# Mutating a nanobody against HypA

## The starting design

The starting design is a 124-residue nanobody (VHH) modeled against the hydrogenase maturation factor HypA from Clostridia. Every structure and every change in binding described here comes from a computational model, and none is measured.

Target sequence: MHELALAQQLLQVVEQTARANRLKNVVEIKIVVGEMMAVVPEALEFSFQVISQNTVAQGAKLVIEEQQALNACPQCQETYPWLEYGYRCPSCSHLGGKIIQGRDFYIDYIEGDEASSDKS

Starting nanobody: QVQLQESGGGLVQAGGSLRLSCAASGRLSDGDIVGWFRQAPGKEREFVAAIFLPDDKTYDADSVKGRFAISRDNAKNTVYLQMNSLKPEDTAVYYCAALSYDLIGGYYYSTLYWGQGTQVTVSS

The predicted pose of the binder on its target:
């Protein structure tokens, strides 16, 4: 249910953004998903396509960019892949580190068609 | 693991009806989503309808709203697509898909399964 919950949150933000920008429909949504989110892209796309029916985002193309999770060693300043090394620096063996990317889920952009002009 | 088998496709006159079936050989569990997609020659695959388990909430594409209805039979582990008022534009290969969740090592994983498709041809 992880991907469905994310799709629901995404749809809520997309609808709010579309309303704020007076979009009559949404054509494309670009998102960035950090590797640590453990999202199956096909599952997220499928879930979003289903729940977005009969909304402003119906039929929108979901473009997913997967972002590698990187750790930074506080001792030697080396950045390294979290997936391969976890929290142990491959250069100096220091345990610990700070995740500098790959933990986030966010919208990069939303594209759509503008609604008709204001009533006067 | 889930295996999906579509049936019920065929040739039908415009204005006619067909009922597609998607039989699951594995478990369909609470929280699963089962849907129908279609692909006409030279076109991209498009969404048709989906049903959420267990509450049977349904979603339909605008192009089929009011004409197609998705449903299921819990006893047979089968999902149906009732297609009424068929048009030549509905001619396509219809695919069943299921988004299912598996528990592996205490973690849930999502898997998207596809059937092999069934041909629907609507003659004018």
């Amino acid at each position: 249910m992880h991907e469905l919950a994310l799709a629901q949150q995404l749809l809520q933000v997309v609808e709010q953004t579309a309303r704020a920008n007076r979009l009559k429909n949404v054509v494309e949504i670009k998102i960035v998903v950090g590797e640590m989110m453990a999202v199956v892209p096909e599952a997220l796309e499928f879930s979003f396509q289903v729940i977005s029916q009969n909304t402003v985002a119906q039929g929108a193309k979901l473009v997913i960019e997967e972002q590698q999770a990187l750790n930074a060693c506080p001792q030697c300043q080396e950045t390294y892949p979290w997936l391969e090394y976890g929290y142990r620096c491959p250069s100096c063996s220091h345990l610990g580190g700070k995740i500098i990317q790959g933990r986030d889920f966010y919208i990069d952009y939303i594209e759509g068609d503008e609604a008709s002009s204001d009533k006067s | 693991q889930v295996q999906l088998q579509e049936s019920g496709g065929g040739l039908v006159q415009a204005g006619g009806s067909l009922r597609l079936s998607c039989a699951a050989s594995g478990r369909l569990s609470d929280g699963d989503i089962v849907g129908w997609f279609r692909q006409a020659p030279g076109k991209e695959r498009e969404f048709v309808a989906a049903i959420f388990l267990p509450d049977d909430k349904t979603y339909d594409a605008d192009s089929v709203k009011g004409r197609f209805a998705i449903s299921r039979d819990n006893a047979k582990n089968t999902v149906y697509l009732q297609m009424n008022s068929l048009k030549p534009e509905d001619t396509a290969v219809y695919y069943c898909a299921a988004l299912s969740y598996d528990l592996i090592g205490g973690y849930y994983y999502s898997t998207l399964y596809w059937g092999q498709g069934t041909q629907v041809t609507v003659s004018s």

Residues are numbered sequentially along each chain, without an antibody numbering scheme.

The nanobody lies along a target helix that displays A43, F46, V50 and I51. Target F46 is surrounded by binder I33 from CDR1, F37 from the framework, and A97, L99 and L112 from CDR3. Binder A50, F52 and Y59, all in CDR2, gather around target V50, as does framework F47. At one edge, binder D62 and K65 hydrogen-bond to target Q58 and N54, respectively. At the target's N-terminus, binder Y101 rests against M1 and binder S110 hydrogen-bonds to E3.

Each step mutates the incumbent, the best design so far, and is compared with it.

## Step 1: I33V

If you make I33V in this binder, predicted binding to the target goes down. In CDR1, I33 lies against target F46 and V50. Valine keeps the branched shape but is one carbon smaller, so it may leave this hydrophobic patch less well covered. The model cannot place the variant reliably, which leaves its new contacts unknown. I33 stays.

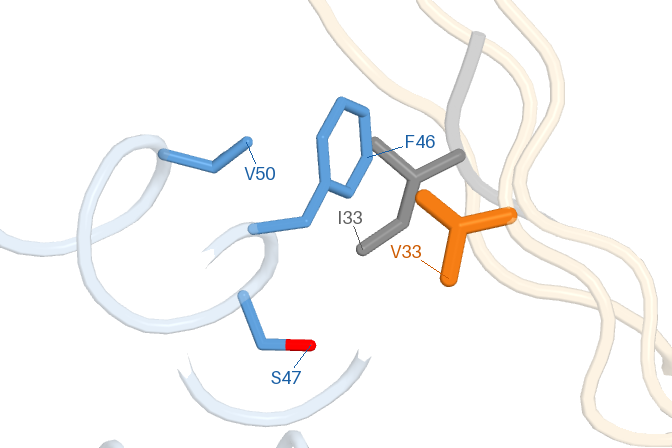
Binder I33V beside target F46, S47 and V50, with the old side chain gray, the new one orange and the target residues blue. Dashes in these pictures mark polar contacts in a single prediction; a bond that most other predictions lack is treated as absent in the text.

## Step 2: L99P

The predicted outcome of L99P for engagement of the target is a loss. L99, in CDR3, touches target A43 and F46. Proline has less reach, lacks a backbone NH and restricts the chain, so it could both remove contact and distort the base of the loop. No dependable structure is available to check either idea, and the mutation is dropped.

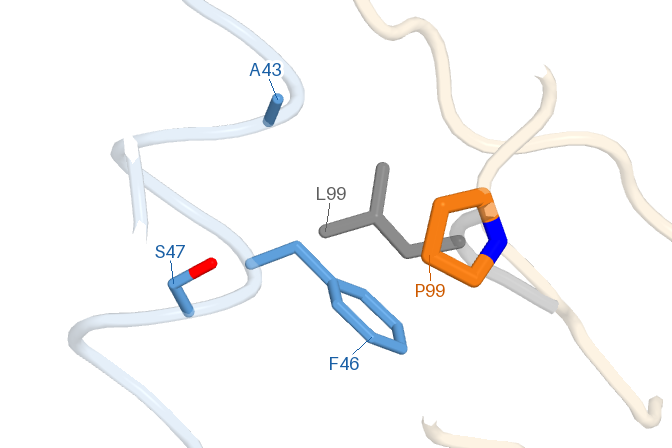
Binder L99P, laid onto the earlier design's pose, near target A43, F46 and S47.

## Step 3: G31D+Y108S

What is modeled here is G31D+Y108S, and it appears to leave binding essentially unaffected. Binder position 31, in CDR1, only grazes target M1 as either glycine or aspartate. Position 108, in CDR3, makes no lasting contact as tyrosine or serine. Neither seems to contribute much in this setting, and the starting design remains the incumbent.

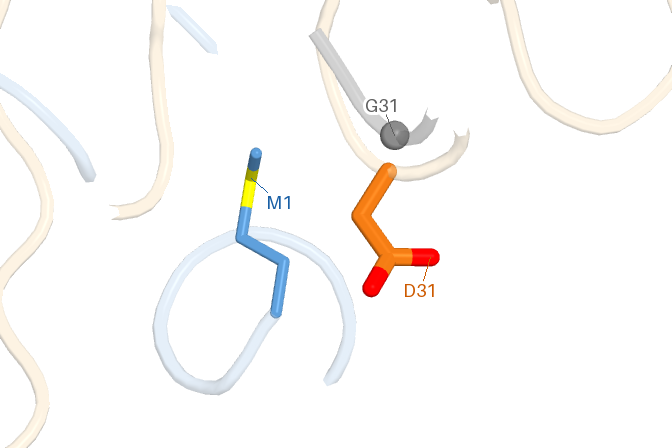
Binder G31D near target M1.

## Step 4: A97L+L99W

With A97L+L99W, computed binding deteriorates versus the incumbent. Both original CDR3 residues meet target F46, and L99 also reaches target A43. Enlarging them together plausibly overfills the space around F46, but the variant's placement is uncertain and neither mutation can be blamed separately. Both are discarded.

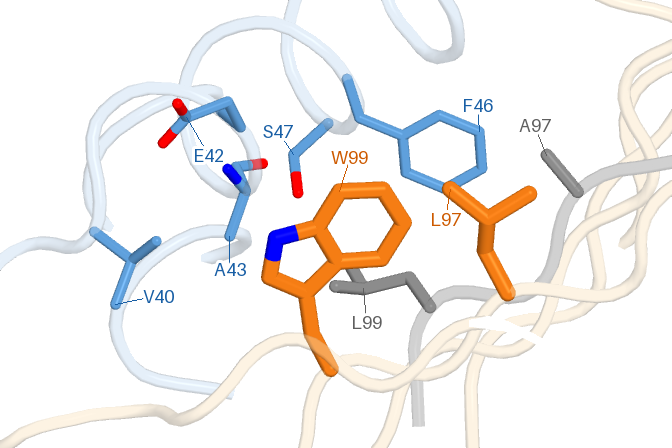
Binder A97L+L99W with target V40, E42, A43, F46 and S47.

## Step 5: I33F+Y101V

If I33F+Y101V is engineered into this binder, the target is expected to find it a looser partner. A broad ring replaces the isoleucine beside target F46 and V50, while a short valine replaces the CDR3 tyrosine that meets target M1. Crowding at the first site or lost contact at the second could be responsible, and the model gives no trustworthy arrangement to tell them apart. The starting design stands.

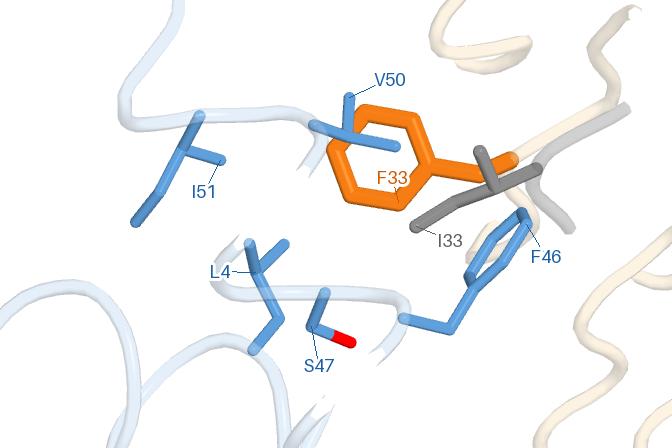
Binder I33F with target L4, F46, S47, V50 and I51.

## Step 6: F52I

If you make F52I, predicted binding goes up sharply. In CDR2, F52 touches target L4, V50 and I51, whereas I52 keeps only L4. The gains appear elsewhere: binder I33 now reaches target S47, and binder D62 adds a hydrogen bond to target N54.

One reading is that the ring holds the surfaces slightly apart, and the smaller isoleucine lets its neighbors settle against the target. A residue can lose contacts of its own while the modeled interface improves. F52I is carried forward.

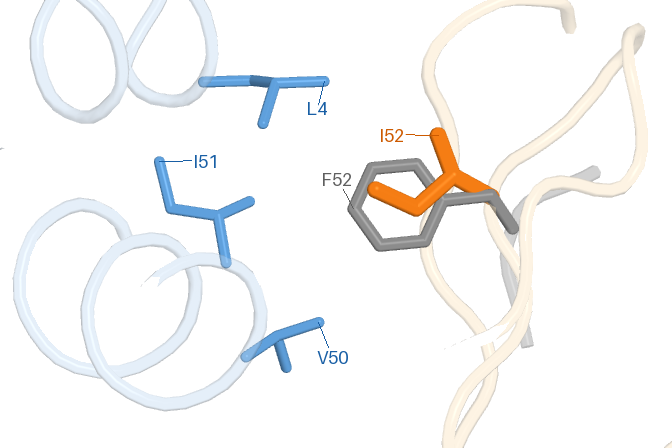
Binder F52I beside target L4, V50 and I51.

## Step 7: Y108E

The computed outcome of Y108E for engagement of the target is no appreciable change. Binder Y108 has no persistent contact, while the glutamate forms a hydrogen bond to the backbone of target M1. Such a bond at a chain end probably competes with water and may offer little net benefit. The F52I design remains the incumbent.

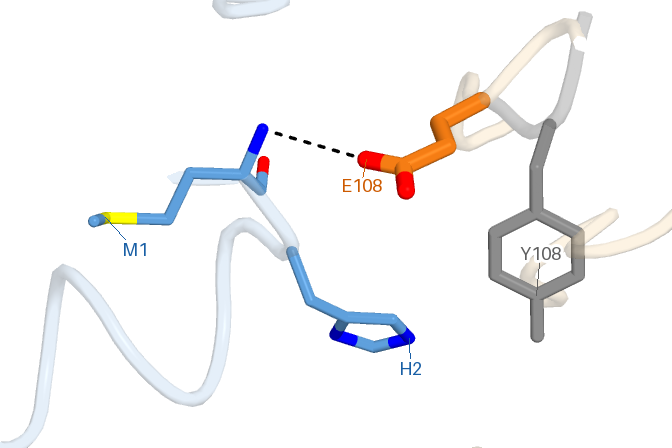
Binder Y108E near target M1 and H2.

## Step 8: L112R

The mutation modeled in this case is L112R, and it appears to impair binding severely. L112, in CDR3, nestles against target E42 and F46. Arginine could in principle pair with the glutamate, but it also brings a long, charged side chain to the edge of the hydrophobic cluster. Losing leucine's fit is a likely cause, though the variant has no reliable modeled position. L112 is retained.

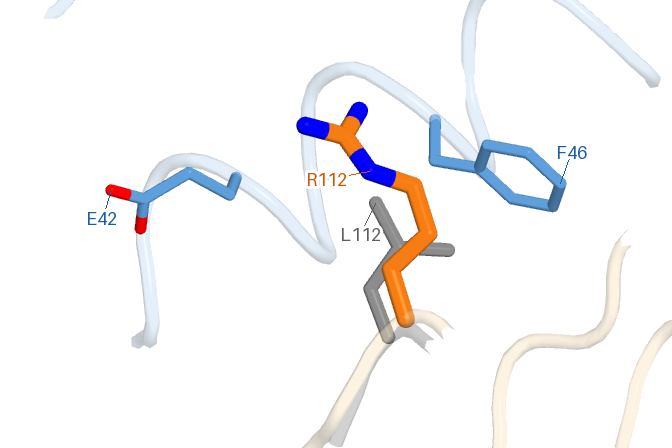
Binder L112R beside target E42 and F46.

## Step 9: L112Y

With L112Y, predicted binding deteriorates steeply versus the incumbent. Tyrosine offers an uncharged ring where leucine meets target E42 and F46, and again the model cannot settle on a complex. Charge alone therefore cannot explain both results at this position. The site seems to favor a compact, nonpolar side chain, and leucine stays.

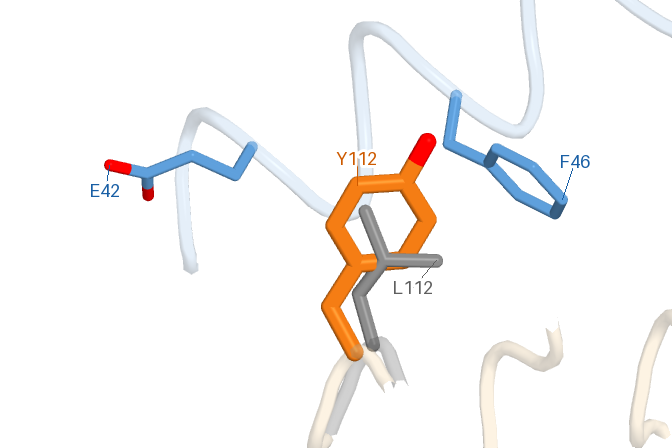
Binder L112Y beside target E42 and F46.

## Step 10: S110P

If S110P is engineered into this binder, the target is predicted to find it a tighter partner. This CDR3 position gives up its hydrogen bond to target E3, and the proline ring sits against target V40 and A43. Binder Y101 also gains hydrogen bonds to the backbone of target M1 and to both the backbone and side chain of E3.

Proline suits this small nonpolar patch and may also hold the loop in a shape that positions Y101. The contrast with L99P suggests how much its effect depends on location. The incumbent becomes F52I+S110P.

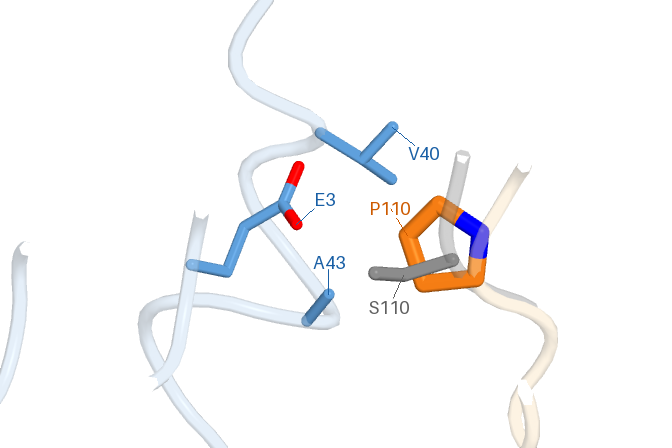
Binder S110P with target E3, V40 and A43.

## Step 11: L99Y+Y109K

If you make L99Y+Y109K, modeled binding goes down a long way. In the incumbent's CDR3, L99 contacts target A43 and F46, and Y109 leans on target V40. The variant cannot be positioned with any certainty. As in step 4, a large ring at position 99 may crowd the helix, but the lysine could also contribute. Neither mutation is kept.

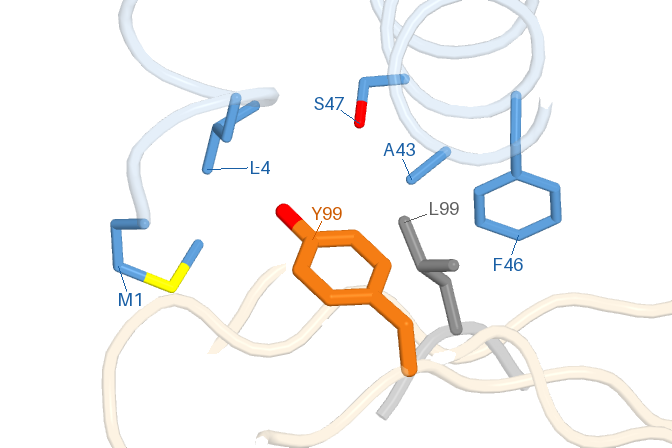
Binder L99Y with target M1, L4, A43, F46 and S47.

## Step 12: G31D

The predicted outcome of G31D alone is essentially no change. Binder G31 only brushes target M1 and L4. Aspartate makes fuller contact with L4, while binder Y101 loses its hydrogen bond to the M1 backbone. The gain and loss may offset each other, and the incumbent keeps its glycine.

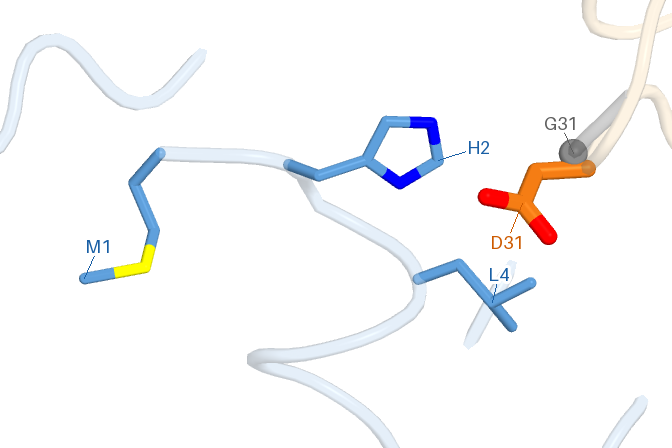
Binder G31D near target M1, H2 and L4.

## Step 13: Y109V

What is modeled here is Y109V, and it appears to leave binding about where it is. The shorter side chain loses the tyrosine's contact with target V40, while neighboring binder P110 picks up contact with target E3. The ring seems dispensable, perhaps because P110 already covers V40. The mutation is not adopted.

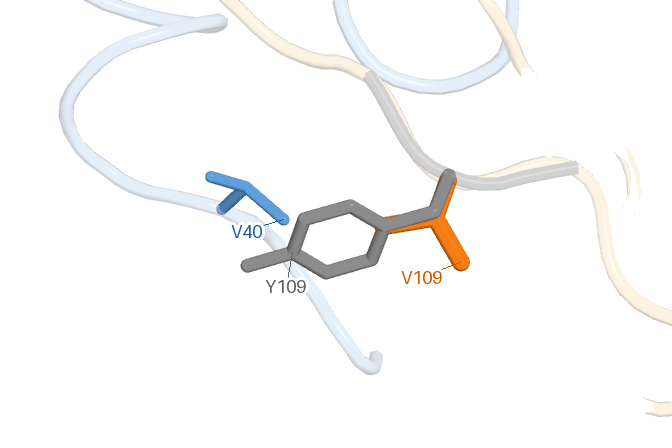
Binder Y109V near target V40.

## Step 14: Y107I

With Y107I, computed binding holds steady versus the incumbent. Neither tyrosine nor isoleucine at this CDR3 position keeps in touch with the target, so there is probably little to gain or lose. The incumbent is still F52I+S110P.

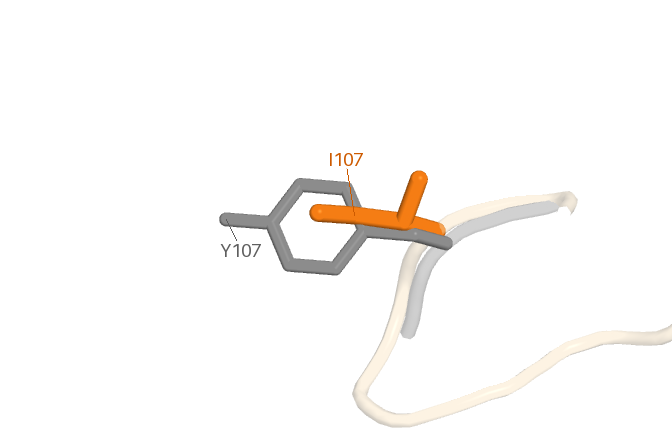
Binder Y107I, with no target residue close enough to draw.

## Step 15: S29G+G31D

If S29G+G31D is engineered into this binder, the target is expected to find it a tighter partner. Position 29 in CDR1 has no sustained target contact before or after. Binder D31, however, now hydrogen-bonds to target H2 and lies against H2 and L4, where glycine only skims M1 and L4.

The neighbors rearrange too. Binder Y101 gives up its contacts with target M1 and its hydrogen bond to the E3 side chain, gaining contact with H2 and a hydrogen bond to the L4 backbone. Binder P110 now touches target E3.

Since G31D alone is neutral on the same incumbent, S29G seems necessary for this gain. Glycine may let CDR1 bend so that the aspartate reaches H2. S29G is never tried alone, so whether it needs D31 remains open. Both mutations are kept.

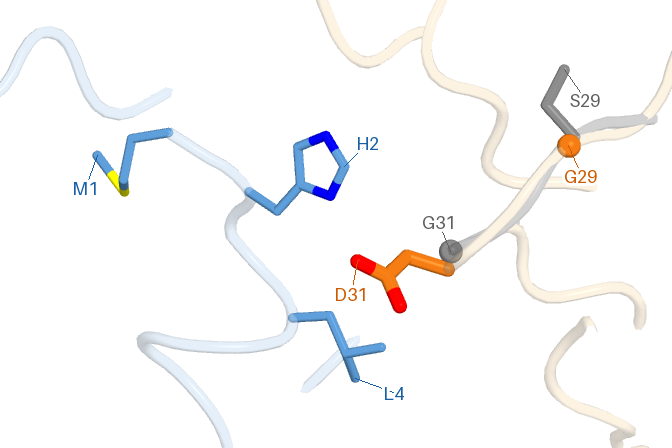
Binder S29G+G31D with target M1, H2 and L4.

## The resulting design

The best design is S29G+G31D+F52I+S110P. Its predicted binding is far better than that of the starting design, and the model is confident in its interface.

Final nanobody: QVQLQESGGGLVQAGGSLRLSCAASGRLGDDDIVGWFRQAPGKEREFVAAIILPDDKTYDADSVKGRFAISRDNAKNTVYLQMNSLKPEDTAVYYCAALSYDLIGGYYYPTLYWGQGTQVTVSS

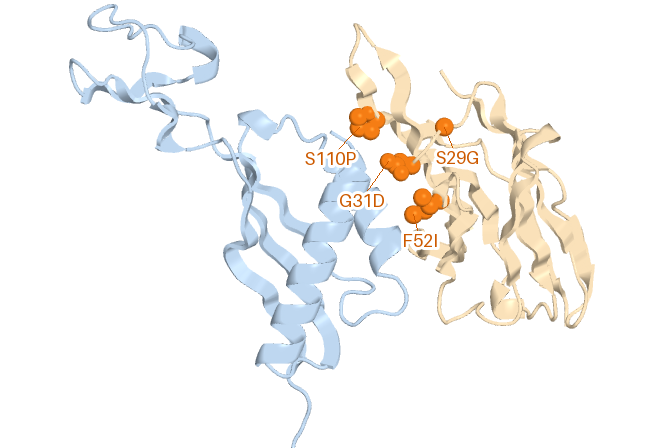
The whole final complex, with the target pale blue, the binder pale orange and the side chains that differ from the start as orange spheres.

## What HypA wants from a binder

The predictions favor a closely fitted hydrophobic surface over target A43, F46 and V50. Binder I33, F37, A97, L99 and L112 surround F46, while A50 and Y59 help cover V50. Medium aliphatic side chains fare best among those tried: isoleucine at binder positions 33 and 52, and leucine at 99 and 112. Beside this core, proline is favored over serine at 110, against target V40 and A43.

At the edges, the favored design uses polar side chains. Binder D31, accompanied by G29, engages target H2, and binder Y101 hydrogen-bonds to the backbone of target E3 and L4. Framework D62 bonds to target N54 and Q58, and K65 to N54, although no mutation tests their importance.

The predictions argue against trimming binder I33 to valine, putting proline at 99, or placing arginine or tyrosine at 112. Extra bulk at 33, 97 and 99 also looks unfavorable, though that evidence comes only from paired mutations. Single mutations at 107 to 109 make little difference, even when one adds a hydrogen bond. Overall, the model favors side chains that fit the helix without crowding it and let their neighbors reach the target.